Student: The target is a DUF6953 family protein from Pseudomonadota, with this sequence: MKATASDAAAWMKNFIESNAILYQEVAVGEIIRQFGDHLSTVNSNGNLAISAAVLKVFNTITGNDVVWVRSERMWRKRQPYDSPGRQQP

The starting design is an antibody Fv: VH: QVQLQQSGSELVRPGASVKLSCKASGYTFTSGSIHWVKQRPGQGLEWIGTIYPLKGYIYYDEKFKNKATLTVDTSSSTAFMQLSSLTSEDSAVYFCTRETFESGGVGGFDYWGQGTLVTVSA VL: QAVVTQESALTTSPGETVTLTCRSSTGAGGDYSYWNWVQEKPDHFFTGLIGDNNIRFPGVPARFSGSLIGHKAALTITGAQTEDESVYFCALDSFGYYVFGGGTKLTVL

Folding the sequences together gives this model.
């Protein structure tokens, strides 16, 4: 039985809860290793990336509590200084 | 009154290196990033890479990772791009542009420098 | 790596509505992927128009709007003016990495 997008998304959420920070490249590597490469894709820049299905579930289960930090290519919990929205500098 | 002022044109020989500068003013330099873009005559734009002055994170397009080196001097609010091992394919106008959330925008390139012409000639 | 494709040229008239489009060879955007639009006027004078698919940068005239239509990004100029004659580039931002289109030359006659 293959792992689902929900399995990978839950792992991402739990990783952030436990480790505070999740780098995208760490997430891609671990999702492939733990859940399988069917949950990965190649993005428009040709880089290995997390599948859209996983990211959609992840965004749903984390809501406004988790942000994407562009400069560091990582997710973390929202902080008081963050701007509205998921994407941060 | 955001401004990105780029250094003057360069005429260089093949095999040499060149270092271009981009001085930012009118905003908090560390609040966003500086991106570099290449335009050859009659051609579109190629994204080279970005540097985030606050912590020094750097990301390159794969095509340029062995060609361009990005640095910043936060004390002078200046970004730099060094191009190495120059060939005729490097002859182009090079632009710096910024990405910041400070001006009420989200991602993308709101302000651009005037461009620096690099001509590689034997 | 994705290829971003734009119309090479379009012609419109003052007062008309015109739509420029961009498409990526790897599909439309999604979470963490956003379209941007930039205007190039003569002598390499670049200014940003739209970020994050549909957000006008401060100072950009309201006649410019960005949207997603099907599998394409679109820049719509509602009531084109003669000064809008320019080359327009789109860029696809995926997790902070950018790919530009080839540019659309808009002529306003």
């Amino acid at each position: 039985m293959k792992a689902t997008a929900s399995d990978a998304a839950a792992w991402m959420k739990n990783f952030i809860e436990s480790n505070a920070i999740l780098y995208q490249e760490v997430a891609v590597g671990e999702i492939i290793r733990q859940f399988g490469d069917h949950l990965s894709t190649v993005n428009s820049n040709g880089n290995l990336a997390i599948s859209a299905a996983v990211l959609k579930v992840f965004n749903t289960i984390t809501g406004n509590d988790v942000v994407w930090v562009r400069s560091e290519r990582m997710w973390r919990k929202r902080q008081p200084y963050d701007s509205p929205g998921r994407q941060q500098p | 009154q955001v401004q990105l002022q780029q250094s003057g044109s360069e005429l260089v020989r093949p095999g040499a290196s060149v270092k271009l500068s981009c001085k930012a003013s009118g905003y908090t330099f560390t609040s966003g990033s500086i991106h570099w873009v290449k335009q050859r005559p009659g051609q579109g734009l190629e994204w080279i890479g970005t540097i985030y002055p606050l912590k020094g994170y750097i990301y390159y397009d794969e095509k340029f990772k062995n060609k361009a080196t990005l640095t910043v001097d936060t004390s002078s609010s200046t970004a730099f791009m060094q191009l190495s091992s120059l060939t005729s394919e490097d002859s182009a106008v090079y632009f710096c542009t910024r990405e910041t959330f400070e001006s009420g925008g989200v991602g993308g390139f709101d302000y651009w420098g005037q461009g620096t012409l690099v001509t590689v000639s034997a | 790596q994705a290829v971003v494709t734009q119309e090479s040229a379009l012609t419109t008239s003052p007062g008309e509505t015109v739509t420029l489009t961009c498409r990526s060879s790897t599909g439309a955007g999604g979470d963490y992927s956003y379209w941007n639009w930039v205007q190039e006027k003569p002598d390499h004078f670049f200014t940003g128009l739209i970020g994050d698919n549909n957000i006008r940068f401060p100072g950009v005239p309201a006649r410019f709007s960005g949207s997603l239509i099907g599998h394409k990004a679109a820049l719509t100029i509602t009531g084109a003016q003669t000064e809008d004659e320019s080359v327009y580039f789109c860029a696809l931002d995926s997790f902070g990495y950018y790919v530009f289109g080839g540019g659309t030359k808009l002529t306003v006659l």

How does it sit on the target?

Tutor: Every structure and binding outcome here comes from computation rather than measurement. H: and L: mark the antibody's heavy and light chains, each numbered sequentially, and target residues have no prefix.

L:Y32 in CDR-L1 and L:F95 in CDR-L3 rest on a hydrophobic patch formed by L55, W68 and W75. Nearby, R70 forms salt bridges with H:E99 and L:D93, while R73 hydrogen-bonds to H:Y52 and to the backbone of L:F95 and L:G96. CDR-H2 covers S71 and E72, and several light-chain residues meet the loop carrying S44 and N45.

Student: With that design as the template, what does the substitution L:G96V do?

Tutor: It is predicted to diminish binding greatly. The glycine in CDR-L3 holds R73 through a backbone hydrogen bond, whereas the valine variant cannot be placed reliably on the target. A branched side chain may crowd the site or distort the loop.

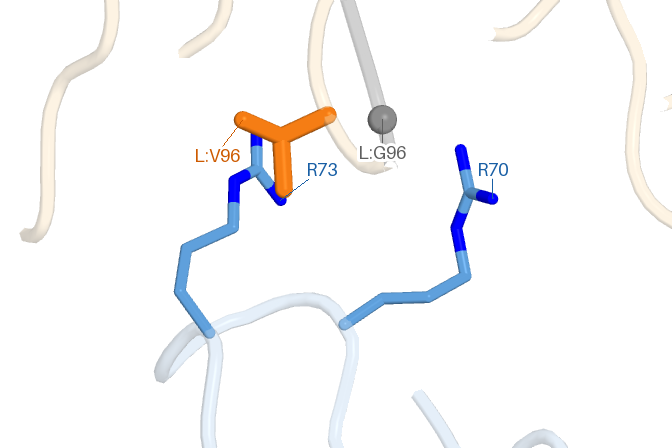
L:G96V is overlaid on the template's pose near R70 and R73, with the old residue gray, the new one orange and target residues blue. Dashes in these pictures mark polar contacts in a single prediction; the text goes by what most predictions agree on, which may be fewer bonds.

Student: What about its neighbor, with L:Y97P?

Tutor: This too should sharply diminish binding, according to the prediction. The tyrosine lies against N45, and with proline no dependable pose emerges. Proline removes the aromatic ring and restricts the backbone, and either could be responsible.

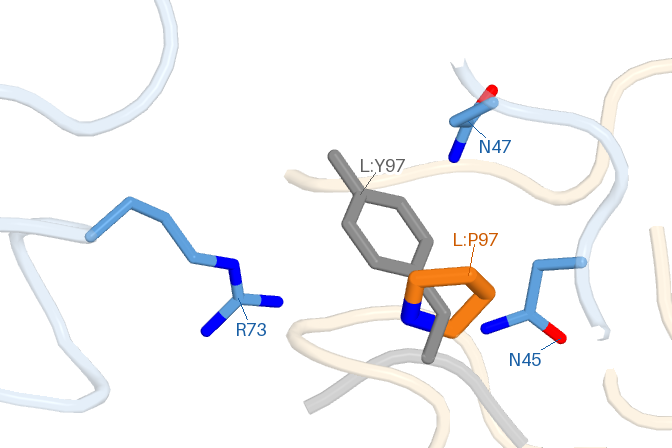
L:Y97P is overlaid on the template's pose beside N45, N47 and R73.

Student: And L:Y97D at the same position?

Tutor: That is predicted to boost binding, so this variant becomes the template. Aspartate keeps the contact with N45, adds a hydrogen bond to it and forms a salt bridge with R73. A small carboxylate seems to suit an amide and a positive charge better than the ring does.

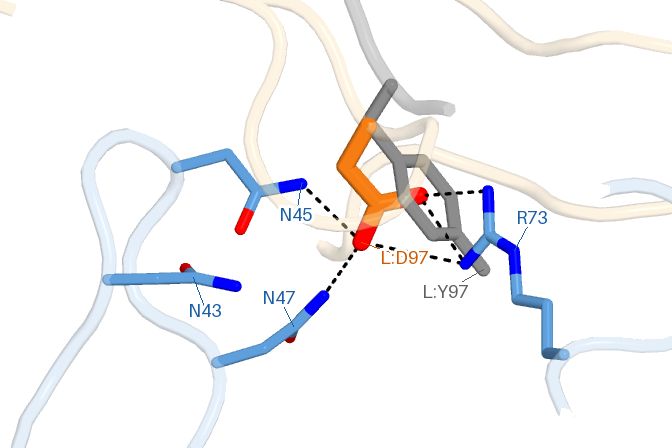
L:Y97D is shown with N43, N45, N47 and R73.

Student: How does L:G96S fare on this template?

Tutor: Serine is predicted to diminish binding, and the template stays. It retains glycine's backbone bond to R73 and adds a hydrogen bond to W68, while the heavy chain gains contacts with N45. However, L:D31 and L:Y32 lose their hydrogen bonds to N59, and L:Y32 comes off W68. Those losses may outweigh the gains.

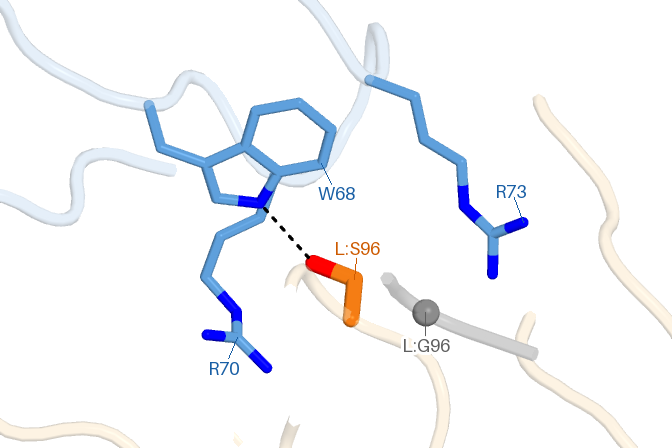
L:G96S is shown with W68, R70 and R73.

Student: What happens with L:S94E?

Tutor: A boost in binding is predicted, and the substitution joins the template. Serine at this CDR-L3 position hydrogen-bonds to S44. Glutamate does too, but also reaches the backbone of S44 and lies against N43, so its length probably helps. L:S24 picks up a hydrogen bond to S44 as well.

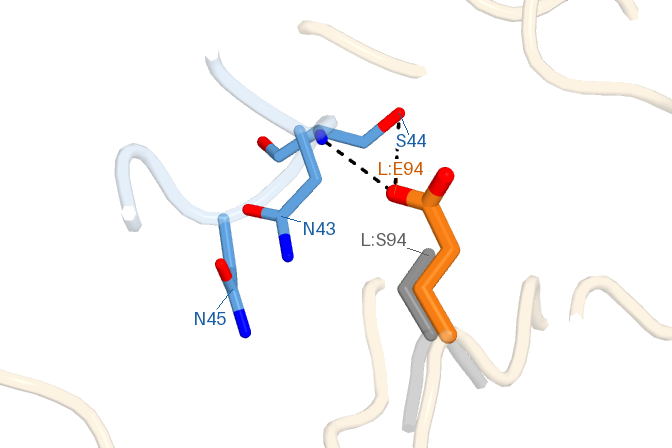
L:S94E appears beside N43, S44 and N45.

Student: With that glutamate present, what does L:G96S do?

Tutor: Here it is predicted to diminish binding severely, so glycine stays. Serine keeps the backbone bond to R73 but adds nothing, while L:F95 loses its own backbone bond to R73 and H:Y57 loses its hydrogen bond to E72. Even a small side chain appears to unsettle the surroundings.

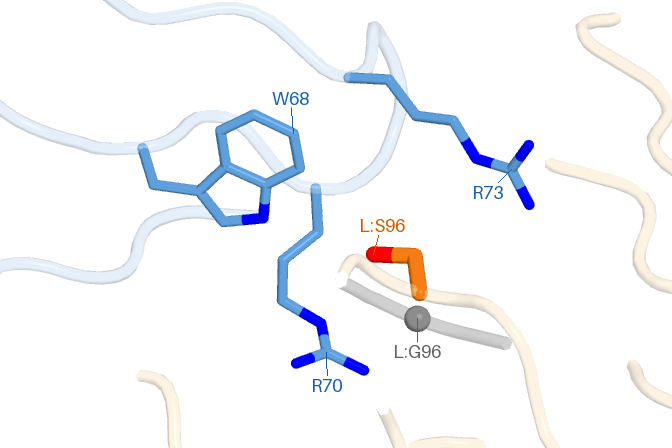
L:G96S appears among W68, R70 and R73.

Student: Moving to CDR-L1, what about L:Y34P?

Tutor: Predicted binding is about the same, and the template is unchanged. Tyrosine and proline both merely graze Q87. L:Y32 gains a contact with A52, while hydrogen bonds disappear between H:Y57 and E72, L:S24 and S44, and L:D31 and N59. The contacts alone don't explain why that costs so little.

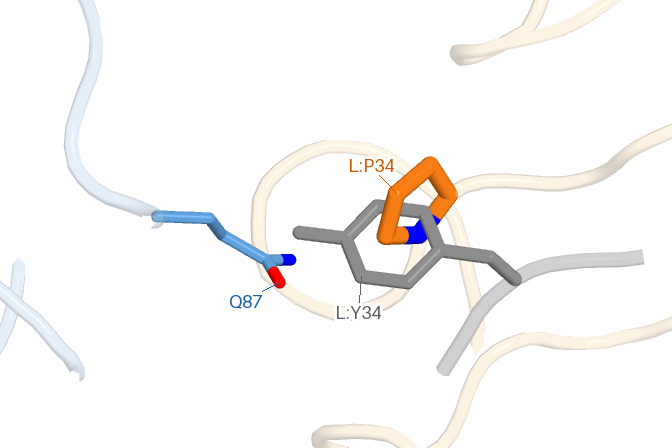
L:Y34P is shown near Q87.

Student: And L:G29A in the same loop?

Tutor: It is predicted to leave binding essentially unchanged and is not carried forward. Neither glycine nor alanine makes a lasting contact with the target, so the added methyl group presumably has little to affect.

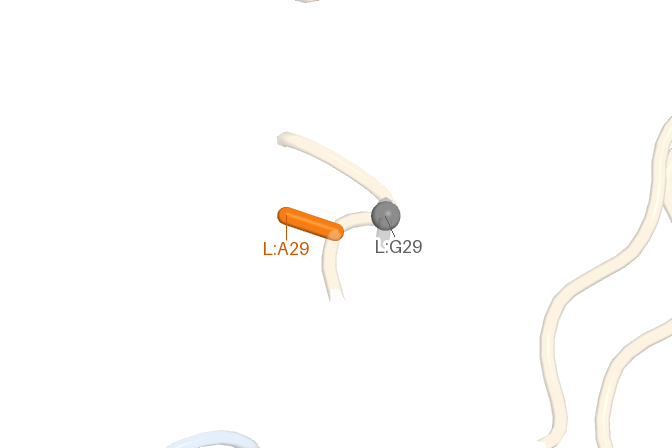
L:G29A is shown with no target residue near enough to draw.

Student: Back in CDR-L3, how does L:G96T do?

Tutor: Threonine is predicted to diminish binding drastically, and the template stands. Where glycine bonds to R73 through its backbone, this variant yields no trustworthy pose. Threonine branches close to the backbone as valine does, and its hydroxyl apparently offers no rescue.

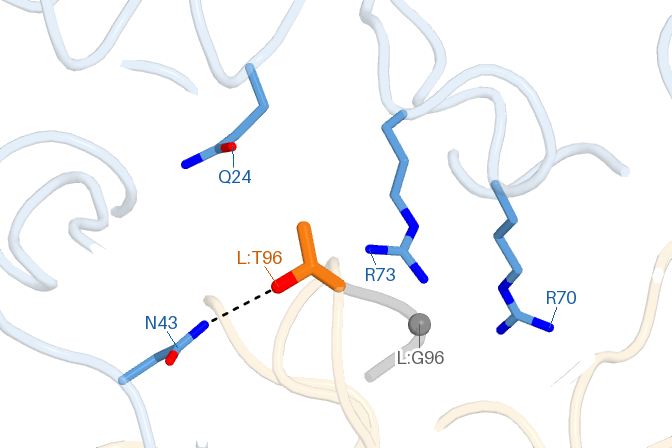
L:G96T is shown with Q24, N43, R70 and R73.

Student: What about a charge there, L:G96D?

Tutor: It is also predicted to diminish binding greatly and is left out. Aspartate keeps the backbone bond to R73, hydrogen-bonds to W68 and forms a salt bridge with R70, and L:Y34 gains a bond to Q87. Against that, L:D97 loses its hydrogen bond to N45, as does H:Y57 to E72. This exchange hardly explains so large a drop. The loop may need a backbone shape that only glycine adopts easily.

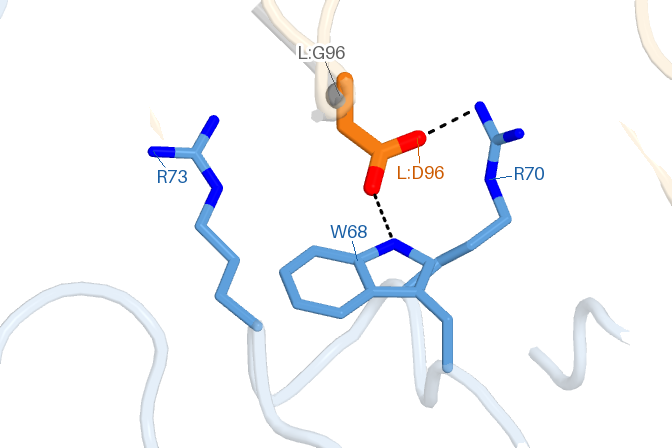
L:G96D is shown with W68, R70 and R73.

Student: On the heavy chain, what does H:Y57F do?

Tutor: It is predicted to boost binding and enters the template. This CDR-H2 ring still rests on S71 and E72, but without the hydroxyl its hydrogen bond to E72 is gone. The contacts don't account for the gain. Possibly that bond fails to repay the cost of stripping water from the hydroxyl.

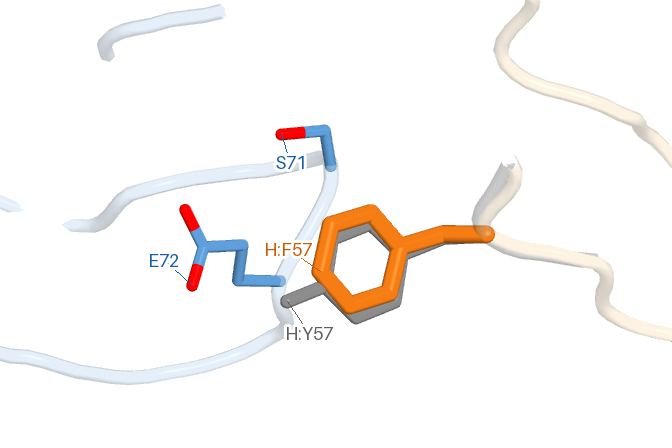
H:Y57F appears beside S71 and E72.

Student: And L:G96S with that phenylalanine in place?

Tutor: Once again the prediction is for greatly diminished binding, so glycine remains. Serine touches R73 but lacks the backbone bond, and the antibody shifts. H:F57 leaves S71 and E72 for Y23, and H:Y59 loses its bond to the S71 backbone. New contacts from H:E62 to N45 and H:F101 to S71 apparently cannot compensate.

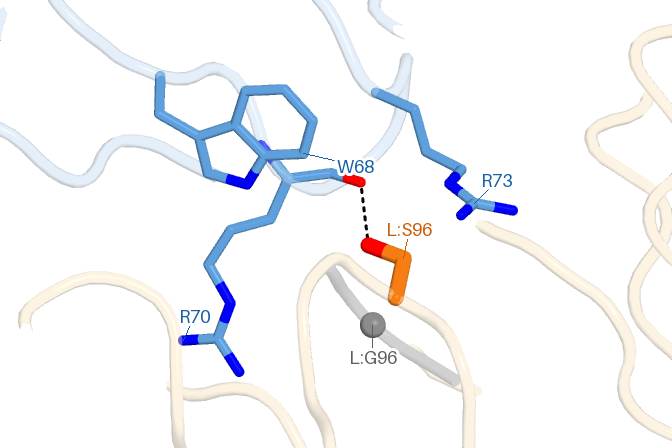
L:G96S is drawn with W68, R70 and R73.

Student: What comes of L:D93S?

Tutor: This variant is predicted to boost binding and becomes the template. The CDR-L3 aspartate forms a salt bridge with R70, whereas serine has no persistent target contact. The antibody settles differently: H:F57 and H:Y59 let go of S71, while in the framework H:W47 meets N45, H:D61 hydrogen-bonds to it, and the H:Y60 backbone bonds to N47. Giving up the salt bridge may permit a better overall fit.

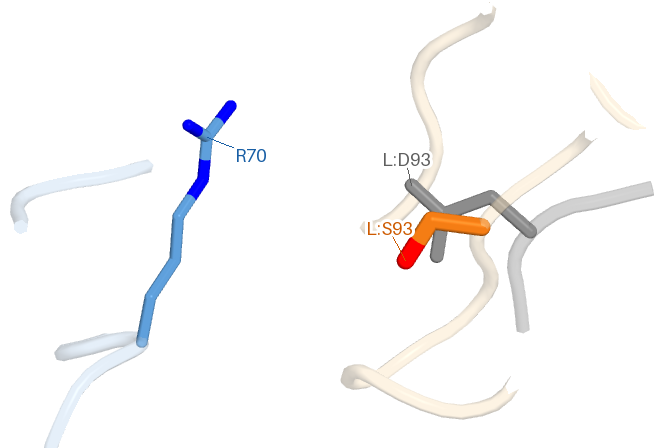
L:D93S is shown near R70.

Student: How does L:Y34K fare in that arrangement?

Tutor: Lysine is predicted to diminish binding steeply and is not kept. In this template the tyrosine lies against R70, while lysine only brushes Q87. Some earlier contacts return, including the salt bridge from H:E99 to R70, but CDR-L1 loses hydrogen bonds to R86 and Q87, and H:F101 leaves S71. Replacing a ring with a positive charge near an arginine is a plausible cause.

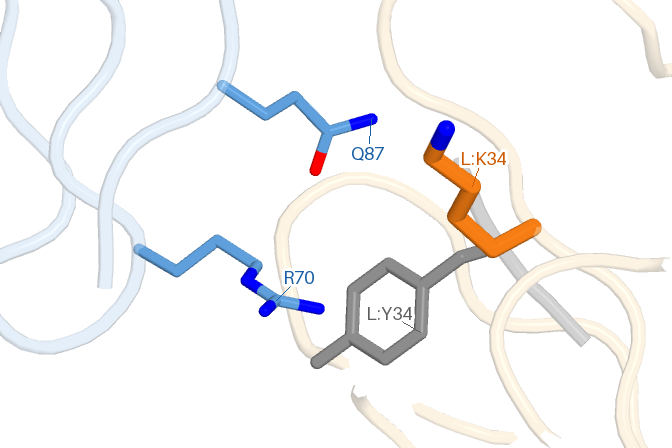
L:Y34K is shown with R70 and Q87.

Student: And L:Y34F?

Tutor: Little change in binding is predicted, so the template keeps tyrosine. Phenylalanine rests on R70 just as tyrosine does, which suggests that the hydroxyl is dispensable.

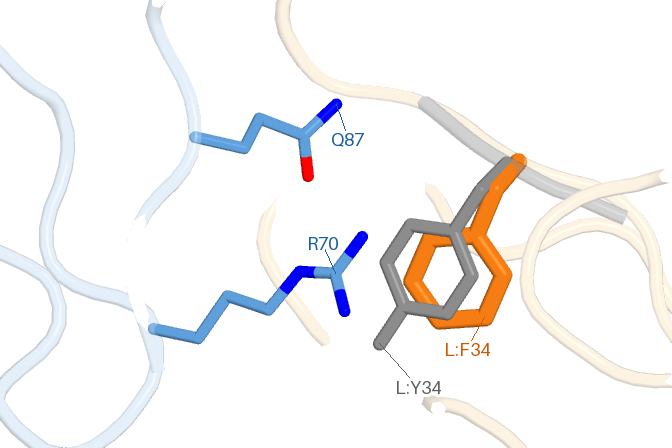
L:Y34F appears beside R70 and Q87.

Student: Which design comes out best overall?

Tutor: The one combining L:Y97D, L:S94E, H:Y57F and L:D93S. Together they are predicted to boost binding greatly over the start, and the interface is modelled with confidence. Its sequence is: VH: QVQLQQSGSELVRPGASVKLSCKASGYTFTSGSIHWVKQRPGQGLEWIGTIYPLKGFIYYDEKFKNKATLTVDTSSSTAFMQLSSLTSEDSAVYFCTRETFESGGVGGFDYWGQGTLVTVSA VL: QAVVTQESALTTSPGETVTLTCRSSTGAGGDYSYWNWVQEKPDHFFTGLIGDNNIRFPGVPARFSGSLIGHKAALTITGAQTEDESVYFCALSEFGDYVFGGGTKLTVL

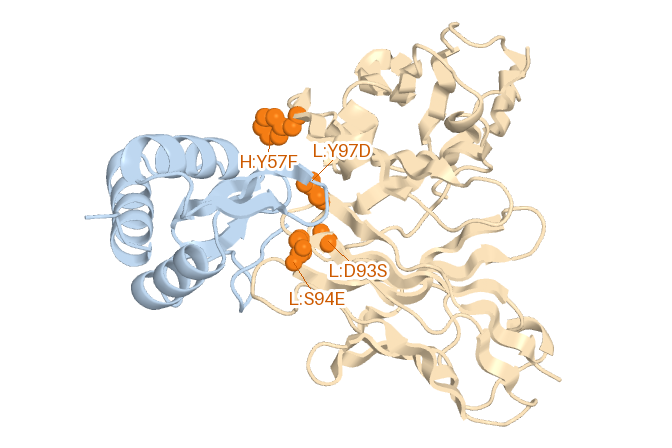
The whole final complex shows the target in pale blue and the binder in pale orange, with side chains that differ from the start as orange spheres.

Student: So what does this target want from a binder?

Tutor: The predictions favor a design with aromatic rings, L:Y32 and L:F95, on the patch around W68 and W75, although no variant tests those two directly. R73 is held by the CDR-L3 backbone, H:Y52 and a short acid at L:97. R70 lies against H:F101 and a ring at L:34, either tyrosine or phenylalanine, and pairs with L:D52. At L:93, serine is preferred to another acid.

Beside E72, which pairs with H:K55, phenylalanine is favored over tyrosine at H:57. The heavy-chain framework supplies hydrogen bonds to N45 and N47. Glutamate at L:94 helps when introduced, though its contacts with S44 do not persist in the final pose.

The predictions argue against proline at L:97 and lysine at L:34. Above all, they favor keeping glycine at L:96, where valine, threonine, serine and aspartate all fare worse, even when the new side chain adds contacts of its own.